The target is a Uma2 family endonuclease from Cyanophyceae: MLLIEVADSTLLSDRQIKAQIYARADIADYWILDVNRREVLVFREPTPDGYRQLNTQPVNAAIAPLAFPNIPIPLTQLLLQSVG

The starting antibody Fv, with VH and VL each numbered sequentially: VH: DVQLQESGPSLVKPSQTLSLTCSVTGDSITLASWSWIRKFPGNRLEYMGYVALSGSTYYNPSLKSRISITRDTSKNQYYLDLNSVTTEDTATYYCANLNQEYWGQGTLVTVSA VL: DIVLTQSPATLSVTPGNSVSLSCRASQSVQLYLHWYQQKSHESPRLLIKAARQSMSGIPSRFSGSGSGTDFTLSINSVETEDFGMYFCQQDFTDPITFGGGTKLEIK

In silico complex, binder last:
């Protein structure tokens, strides 16, 4: 299951809390679109203590969901939907 | 290409306000969040704070209410004001974007009587 | 505040040899640990983000590892342009903090 969220807050605690909740819920693929940093945080490998994998991607990258590894999604398409 | 340039006085007297400007070129200041970082003699770095996309600010508690970060979107600039300085505020001051990929060159500010 | 302790404070190396720089956090920062290089008279340069992710344009001889409290920056086959200061930085929790640095110098 892929979960994508838009973050317009710069509070570090917000991304920690949500990432911990979703890791404990066993969400295998979690993306945060961080509008202030203009990047996407990709969390994978959930454990009860948090995600074991974190990668950041610039807004001009394309990322394949874990469930569809051959289908990269351009992040600019997600930002066009998400940016308010 | 994004470029940042600090400007302001190199010498400030104790008890005065240290005021610096960061001029940003190659991107609009309204499309990102911007920070101030300083490096003390002896290579200790301190994250001072930032102004977010929304205009909201974060300040390091170590600076209490002495710090103010503001921006002027019409000039594509953002600013640091540090009140009531002492000689312990002598440092090289850097502007940088929030994720610290782009840094200015830094400007040395000496606080001395 | 999360304290980042870097060791050694100074590391002397002959070019061509490999080194490891240590950063230890006073409490877990998970993967929110970043590495910077700063050469004389230059601003800091981001090398490694999120413990292990090399930034675009960074030579492949630089790599990061670790999670939680213990982190390592490895430089395989050090080159003369690699000498300078190296800092770790965490943004797991406010305030953002930096390590005290490791100076990499020619032996």
């Amino acid at each position: 299951m892929l979960l994508i969220e838009v973050a317009d807050s710069t509070l570090l605690s917000d991304r920690q809390i949500k990432a911990q909740i979703y890791a404990r819920a066993d969400i295998a693929d979690y993306w945060i679109l961080d509008v202030n940093r203009r990047e996407v945080l990709v969390f994978r490998e959930p454990t009860p203590d948090g995600y074991r994998q974190l990668n950041t991607q610039p807004v001009n990258a394309a990322i394949a969901p874990l469930a569809f590894p051959n289908i990269p999604i351009p992040l600019t398409q997600l930002l066009l939907q998400s940016v308010g | 290409d994004v470029q940042l340039q600090e400007s302001g006085p190199s010498l400030v007297k104790p008890s005065q306000t240290l005021s610096l400007t960061c001029s940003v070129t190659g991107d609009s200041i309204t499309l990102a969040s911007w920070s101030w970082i300083r490096k003390f003699p002896g290579n200790r770095l301190e994250y001072m704070g930032y102004v977010a996309l929304s205009g909201s600010t974060y300040y390091n508690p170590s600076l209490k209410s002495r710090i103010s970060i503001t921006r002027d979107t019409s000039k594509n600039q953002y600013y640091l004001d540090l009140n009531s300085v002492t000689t312990e505020d002598t440092a090289t001051y850097y502007c940088a974007n929030l994720n610290q990929e782009y840094w200015g060159q830094g400007t040395l500010v000496t606080v001395s009587a | 505040d999360i304290v980042l302790t870097q060791s050694p404070a100074t590391l002397s190396v002959t070019p061509g040899n490999s080194v490891s720089l240590s950063c230890r956090a006073s409490q877990s920062v998970q993967l929110y640990l970043h590495w910077y290089q700063q050469k004389s008279h230059e601003s800091p340069r981001l090398l490694i983000k999120a413990a292990r992710q090399s930034m675009s344009g960074i030579p492949s001889r630089f790599s990061g590892s670790g999670s939680g409290t213990d982190f390592t920056l490895s430089i395989n086959s050090v080159e003369t342009e690699d000498f300078g200061m190296y800092f770790c930085q965490q943004d797991f929790t406010d305030p953002i903090t930096f390590g005290g640095g490791t100076k990499l110098e020619i032996k």

All structures and binding outcomes here are computed predictions, not measurements.

## Mutant 1

VL Leu31 rests against target Gln53 and Leu54, while VL Lys49 forms a salt bridge with target Glu39. Could VL Leu31Ile and Lys49Ser cost the binder some of its grip?

Yes, the predicted grip loosens sharply, and both swaps are dropped. No reliable complex emerges. Serine cannot replace the salt bridge, a plausible cause, though the isoleucine may contribute.

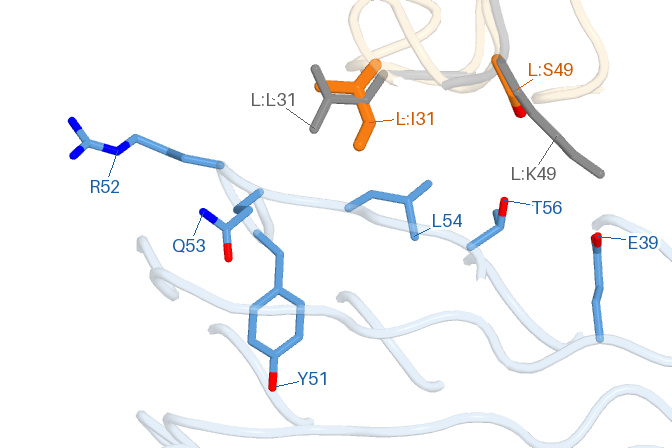
VL Leu31Ile and Lys49Ser overlaid on the earlier pose near target Glu39 and Leu54, with old side chains gray, new ones orange and target residues blue. Dashes in these pictures mark polar contacts in a single prediction; the text follows the consensus of the predictions, so the two can differ.

## Mutant 2

VL Leu31 touches target Leu54, VL Phe92 meets target Gln16, and VL Asp94 lies against target Leu12. How do VL Leu31Val, Phe92Asn and Asp94Asn alter the interaction?

The predicted interaction is greatly diminished, so the starting design stands. Without a dependable pose, the contacts cannot show which swap is responsible.

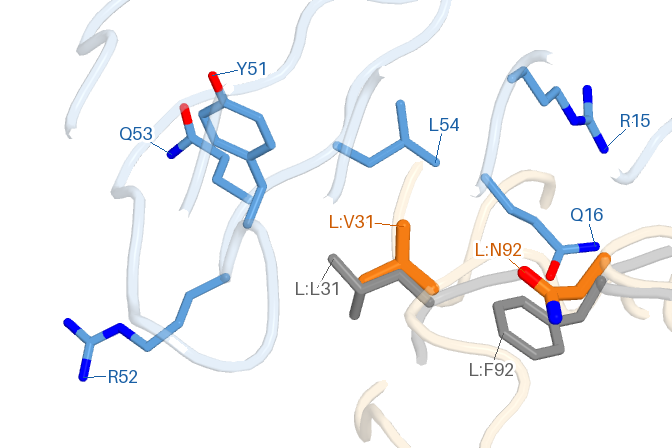
VL Leu31Val and Phe92Asn overlaid on the earlier pose near target Gln16 and Leu54.

## Mutant 3

VH Tyr50 hydrogen-bonds to target Thr10, VH Ala52 grazes it, and VL Asp91 pairs with target Arg15. Is a mutant with VH Tyr50Trp, VH Ala52Gly and VL Asp91Asn going to bind worse?

Yes, it is predicted to bind far worse and is discarded. Its placement is uncertain. Asparagine has aspartate's shape without its charge, so losing the salt bridge is a likely factor.

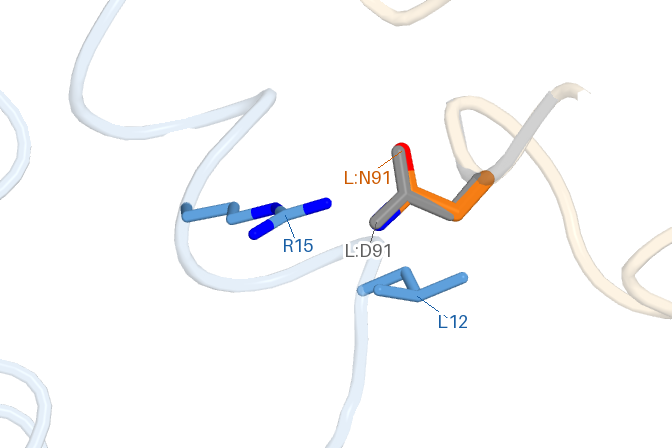
VL Asp91Asn overlaid on the earlier pose near target Leu12 and Arg15.

## Mutant 4

VH Tyr50 contacts target Thr10, VL Gln30 brushes target Gln20, and VL Gln53 hydrogen-bonds to target Thr56. With VH Tyr50Ala, VL Gln30Ser and VL Gln53Tyr, is this a poorer binder than the best design so far?

Yes, it is modelled as much poorer and is set aside. No clear pose results. A rigid tyrosine may be unable to reproduce glutamine's bonds to both the backbone and side chain of that threonine.

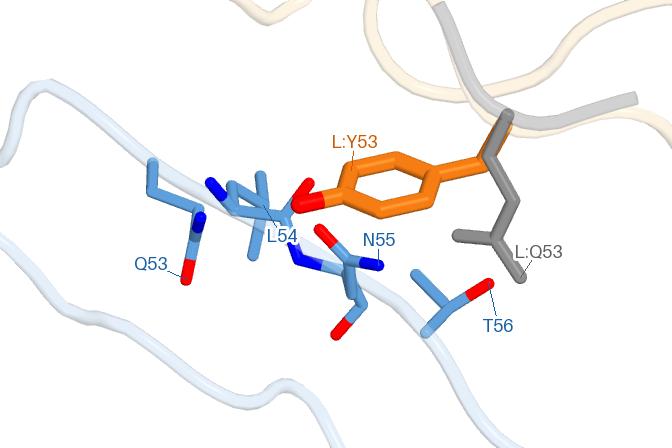
VL Gln53Tyr overlaid on the earlier pose near target Asn55 and Thr56.

## Mutant 5

VH Asn99 leans on target Arg37, and VL Gln53 holds target Asn55 and Thr56. Do VH Asn99Glu and VL Gln53Asn reduce affinity?

Yes, predicted affinity falls steeply, and neither is kept. The complex is poorly defined. The shorter VL amide may not reach its hydrogen-bond partners, and the new VH acid might repel target Glu39.

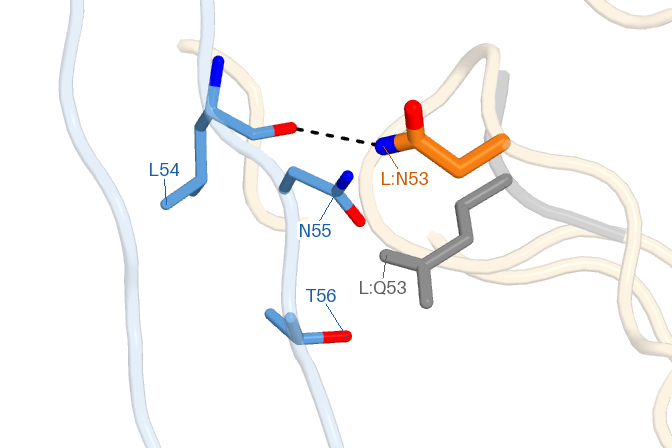
VL Gln53Asn beside target Leu54, Asn55 and Thr56.

## Mutant 6

VH Leu31 skims target Arg38, VL Tyr32 nestles among target Arg15, Phe43 and Leu54, and VL Lys49 pairs with target Glu39. Could VH Leu31Thr, VL Tyr32Gln and VL Lys49Tyr weaken the grip?

Yes, the computed grip is far looser, and the starting design remains. No trustworthy pose is found. Giving up both the aromatic packing and the salt bridge probably costs too much.

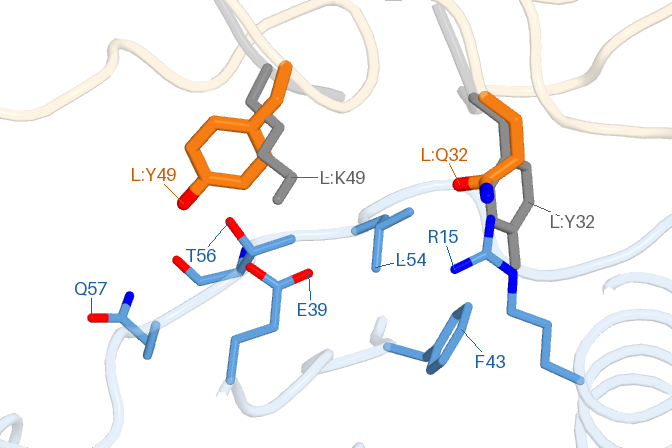
VL Tyr32Gln and Lys49Tyr overlaid on the earlier pose near target Arg15, Glu39 and Phe43.

## Mutant 7

VL Tyr32 sits against target Arg15, Phe43 and Leu54, while VL Phe92 touches target Gln16 and bonds to it through its own backbone. How do VL Tyr32Phe and Phe92Ala change the interaction?

The predicted interaction is enhanced, and both swaps are carried forward. VL Phe32 keeps the old contacts and adds target Gln16 and Leu41. VL Ala92 makes little contact, but VL Gln30 now engages target Gln16 and Gln20, while VH Tyr50 loses a bond to target Thr10.

A ring without a hydroxyl may suit this largely nonpolar patch, and alanine may let neighbors settle closer. Neither swap is tested alone.

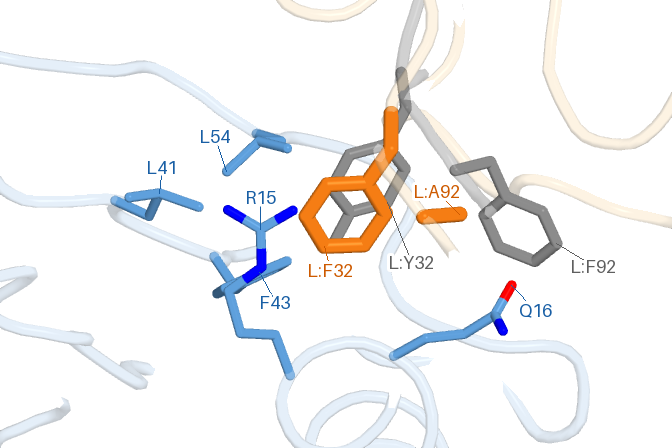
VL Tyr32Phe and Phe92Ala among target Arg15, Gln16, Leu41, Phe43 and Leu54.

## Mutant 8

VH Ser33 and the backbone of VH Leu53 hydrogen-bond to target Asn36, and VL Asp91 pairs with target Arg15. Will a mutant with VH Ser33Gly, VH Leu53Tyr and VL Asp91Lys bind worse?

Yes, much worse binding is expected, and it is dropped. The binder has no settled position. Lysine would face a positively charged arginine, making repulsion a likely contributor.

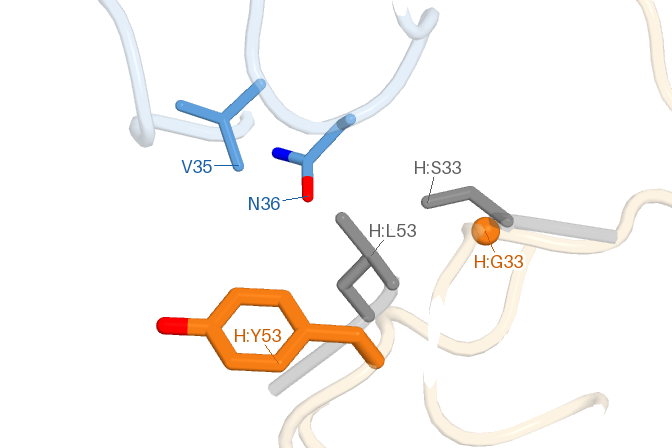
VH Leu53Tyr and Ser33Gly overlaid on the earlier pose near target Val35 and Asn36.

## Mutant 9

VL Ala50 touches target Leu54, and VL Ala92 only grazes target Leu12, Ser13 and Gln16. Do VL Ala50Asp and Ala92Met make a poorer binder than the best design so far?

Yes, it is predicted to be poorer, so both alanines stay. VL Asp50 gains hydrogen bonds to target Thr56, and VL Met92 reaches target Gln16, which VL Gln30 releases. Placing a charge against leucine may cost more than the bonds repay, and methionine may displace a useful neighbor.

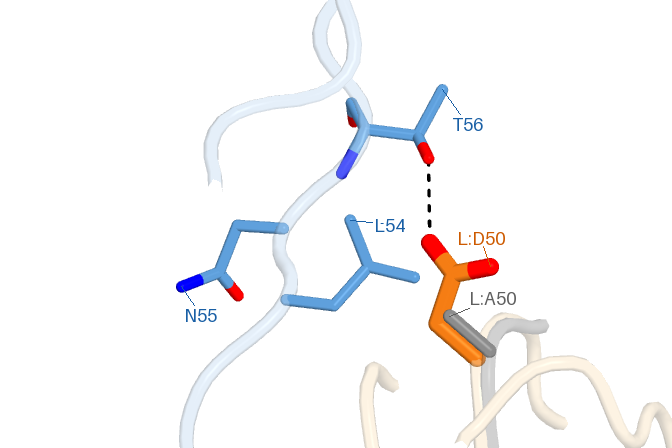
VL Ala50Asp beside target Leu54 and Thr56.

## Mutant 10

VH Tyr50 rests on target Thr10, VH Tyr58 brushes it, and VL Ser28 scarcely meets target Gln16. Do VH Tyr50Gln, VH Tyr58Asn and VL Ser28Thr lower affinity?

No, computed affinity seems steady, though the swaps are not adopted. VH Gln50 makes no lasting contact, the other two remain peripheral, and VH Ser33 gains a backbone bond to target Asn36. The VH Tyr50 ring appears dispensable in this setting.

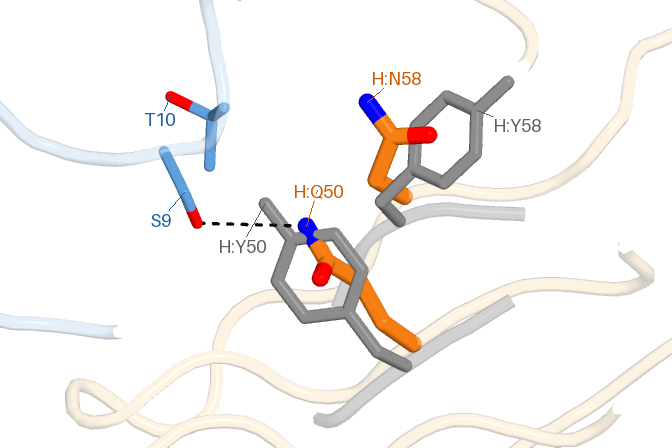
VH Tyr50Gln and Tyr58Asn near target Ser9 and Thr10.

## Mutant 11

VH Ala32 hardly reaches target Arg38, VH Leu53 contacts target Val35 and Asn36, and VL Ala50 touches target Leu54. Could VH Ala32Gln, VH Leu53His and VL Ala50Val cost some grip?

No, the predicted grip tightens, and all three join the best design so far. VH Gln32 lies along target Arg38, VH His53 hydrogen-bonds to target Asp8 and Asn36, and VL Val50 spans target Leu54 and Thr56. Glutamine and valine plausibly fill space the alanines leave empty, but the credit cannot be divided.

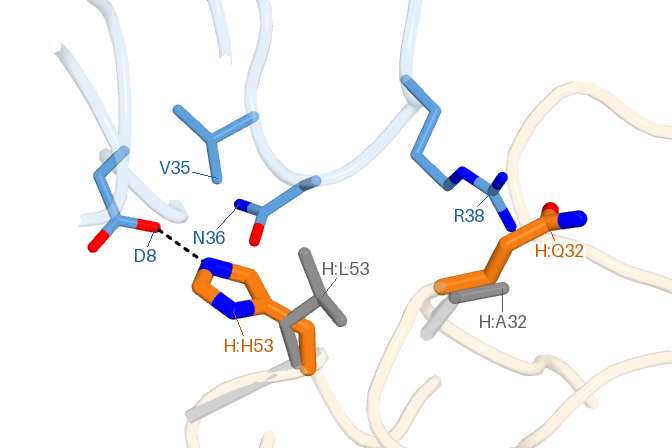
VH Leu53His and Ala32Gln with target Asp8, Val35, Asn36 and Arg38.

## Mutant 12

VH Asn99 bonds to the backbone of target Arg37, VL Val50 covers target Leu54 and Thr56, and VL Ala92 skims target Gln16. What do VH Asn99Gln, VL Val50Ala and VL Ala92Phe do to the interaction?

The modelled interaction is greatly diminished, and none is kept. VH Gln99 touches target Arg37 and Glu39 without that bond, and VL Ala50 loses target Thr56. VL Phe92 takes over target Gln16 from VL Gln30, and VH Asp27 loses a salt bridge to target Arg38. These losses probably add up.

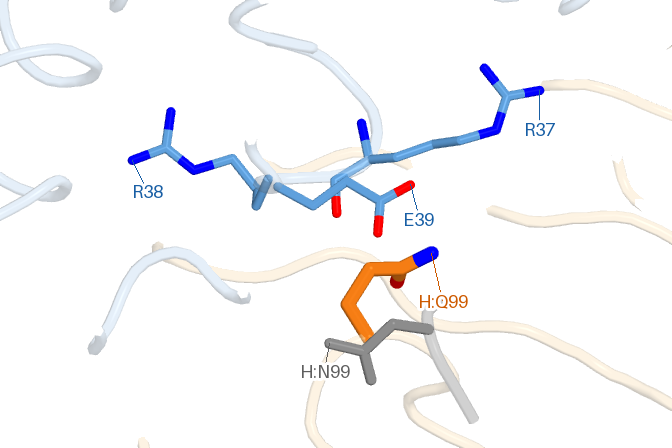
VH Asn99Gln near target Arg37 and Glu39, with the old binder overlaid on the new pose.

## Mutant 13

The VH Leu31 backbone bonds to target Arg38, VL Asp91 bridges target Arg15 and Arg37, and VL Asp94 bonds to the backbone of target Leu12. Is binding going to be worse with VH Leu31Phe, VL Asp91Glu and VL Asp94Met?

Yes, predicted binding is worse, and the mutant is left behind. VL Glu91 keeps the salt bridges and the two nonpolar side chains touch their partners, but all three positions lose hydrogen bonds involving backbone. This suggests that geometry matters alongside charge.

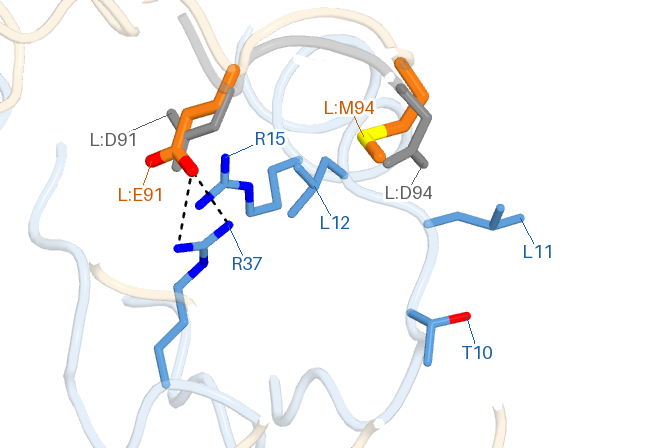
VL Asp91Glu and Asp94Met near target Leu12, Arg15 and Arg37.

## Mutant 14

VH His53 bonds to target Asp8 and Asn36, VH Leu98 presses on target Asn36 and Arg37, and VL Asp94 holds target Leu12. Do VH His53Leu, VH Leu98Gly and VL Asp94Glu give a poorer binder than the best design so far?

No, it is predicted to be better, and all three are carried forward. The VH Gly98 backbone bonds to target Arg37, while VL Glu94 keeps the bond to target Leu12 and also reaches target Leu11. VH Leu53 gives up target Asp8, so that bond seems nonessential. Glycine may make room for the arginine and glutamate may add useful reach, though their effects are not separated.

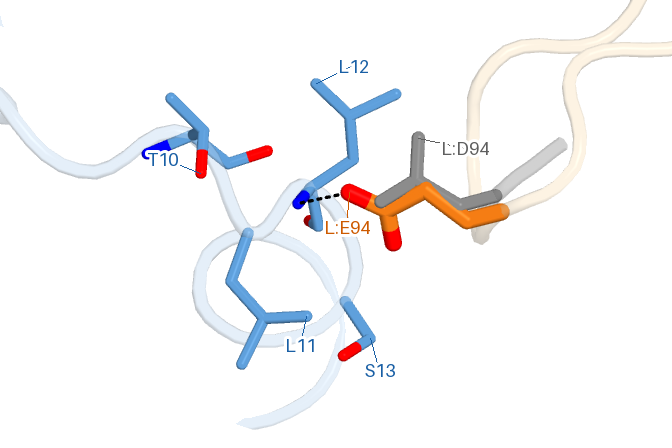
VL Asp94Glu beside target Leu11 and Leu12.

## Mutant 15

VH Tyr50 bonds to the backbone of target Thr10, VL Ser28 brushes target Gln16, and VL Leu31 lies on target Gln53 and Leu54. Do VH Tyr50Phe, VL Ser28Asp and VL Leu31Thr reduce affinity?

Yes, expected affinity drops sharply, and they are discarded. No convincing pose remains. Since the tyrosine is replaceable in mutant 10, lost leucine packing or the added charge may matter more than the missing hydroxyl.

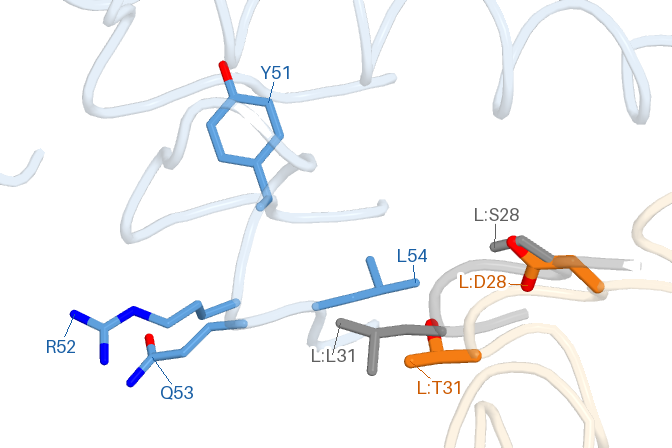
VL Leu31Thr and Ser28Asp overlaid on the earlier pose near target Gln53 and Leu54.

## Mutant 16

VH Ser33 hydrogen-bonds to the backbone of target Asn36, and VL Asp91 pairs with target Arg15 and Arg37. Could VH Ser33Phe and VL Asp91Ala loosen the grip?

Yes, the modelled grip is much looser, and neither is retained. Both keep the bonds made by their own backbones, and VH Phe33 touches target Asn36 and Arg37. That packing apparently cannot repay the lost serine bond and salt bridges.

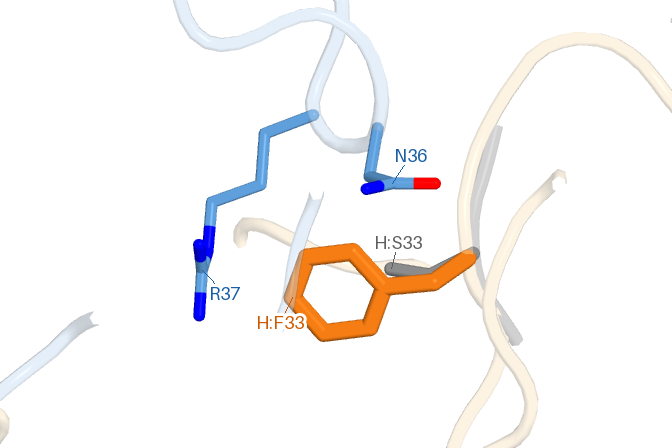
VH Ser33Phe against target Asn36 and Arg37.

## Mutant 17

VH Leu31 rests on target Arg38, and the VH Gly98 backbone bonds to target Arg37. How do VH Leu31Ile and Gly98Asn affect the interaction?

The predicted interaction is diminished, so both are dropped. VH Ile31 still touches target Arg38, but VH Asp27 loses its salt bridge there, and VH Asn98 only grazes target Arg37. The backbone bond may depend on glycine's small size or flexibility.

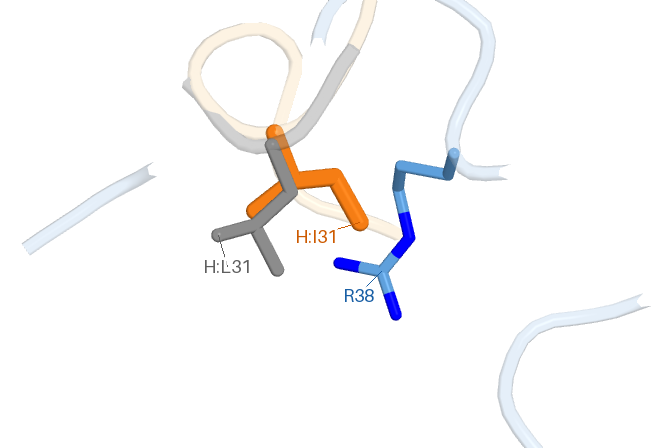
VH Leu31Ile beside target Arg38.

## Mutant 18

VH Ser33 bonds to target Asn36, and VH Gly98 to target Arg37. Is a mutant with VH Ser33Asp and Gly98Arg going to bind worse?

Yes, it is computed to bind far worse and is not kept. No reliable arrangement emerges. Arginine may crowd and repel target Arg37, while aspartate lacks serine's hydrogen-bond donor.

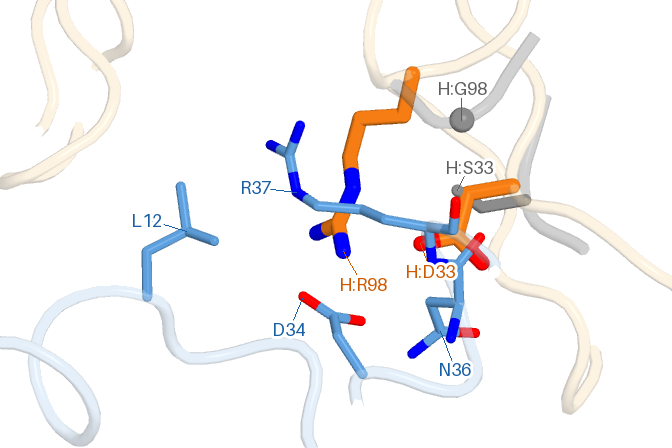
VH Ser33Asp and Gly98Arg overlaid on the earlier pose near target Asp34, Asn36 and Arg37.

## What does this target want from a binder?

The best design overall is mutant 14, predicted to bind far better than the start. It carries VH Ala32Gln and Leu98Gly with VL Tyr32Phe, Ala50Val, Phe92Ala and Asp94Glu.

Its sequence: VH: DVQLQESGPSLVKPSQTLSLTCSVTGDSITLQSWSWIRKFPGNRLEYMGYVALSGSTYYNPSLKSRISITRDTSKNQYYLDLNSVTTEDTATYYCANGNQEYWGQGTLVTVSA VL: DIVLTQSPATLSVTPGNSVSLSCRASQSVQLFLHWYQQKSHESPRLLIKVARQSMSGIPSRFSGSGSGTDFTLSINSVETEDFGMYFCQQDATEPITFGGGTKLEIK

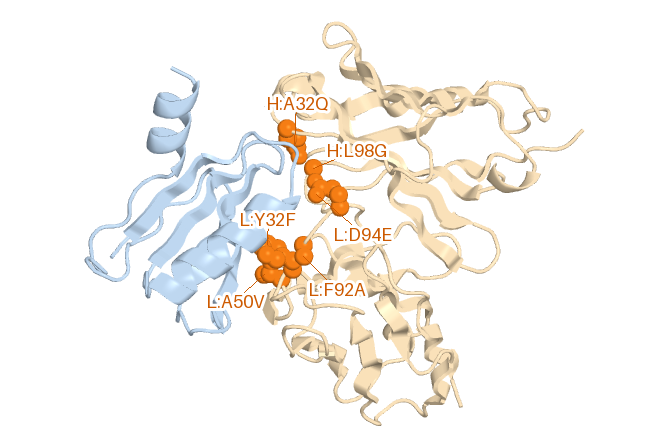
The final complex, with the target pale blue, the binder pale orange and side chains that differ from the start as orange spheres.

The predictions favor matched charges: VL Asp91 with target Arg15 and Arg37, VL Lys49 with target Glu39, and VH Asp27 with target Arg38. Around target Leu54 they favor nonpolar VL Leu31, Phe32 and Val50, with the ring also reaching target Phe43. Hydrogen bonds to the target backbone come from VH Ser33 at target Asn36, VL Gln53 at target Thr56 and VL Glu94 at target Leu12. VH Gln32 has the length to meet target Arg38, while small residues are preferred at VH Gly98 and VL Ala92.

They disfavor removing or reversing the VL Asp91 charge, replacing VL Lys49, Leu31 or Gln53, putting an acid at VL position 50, and adding bulk at VH positions 33 and 98 or VL position 92. Every mutant combines swaps, so each single-position preference remains an inference.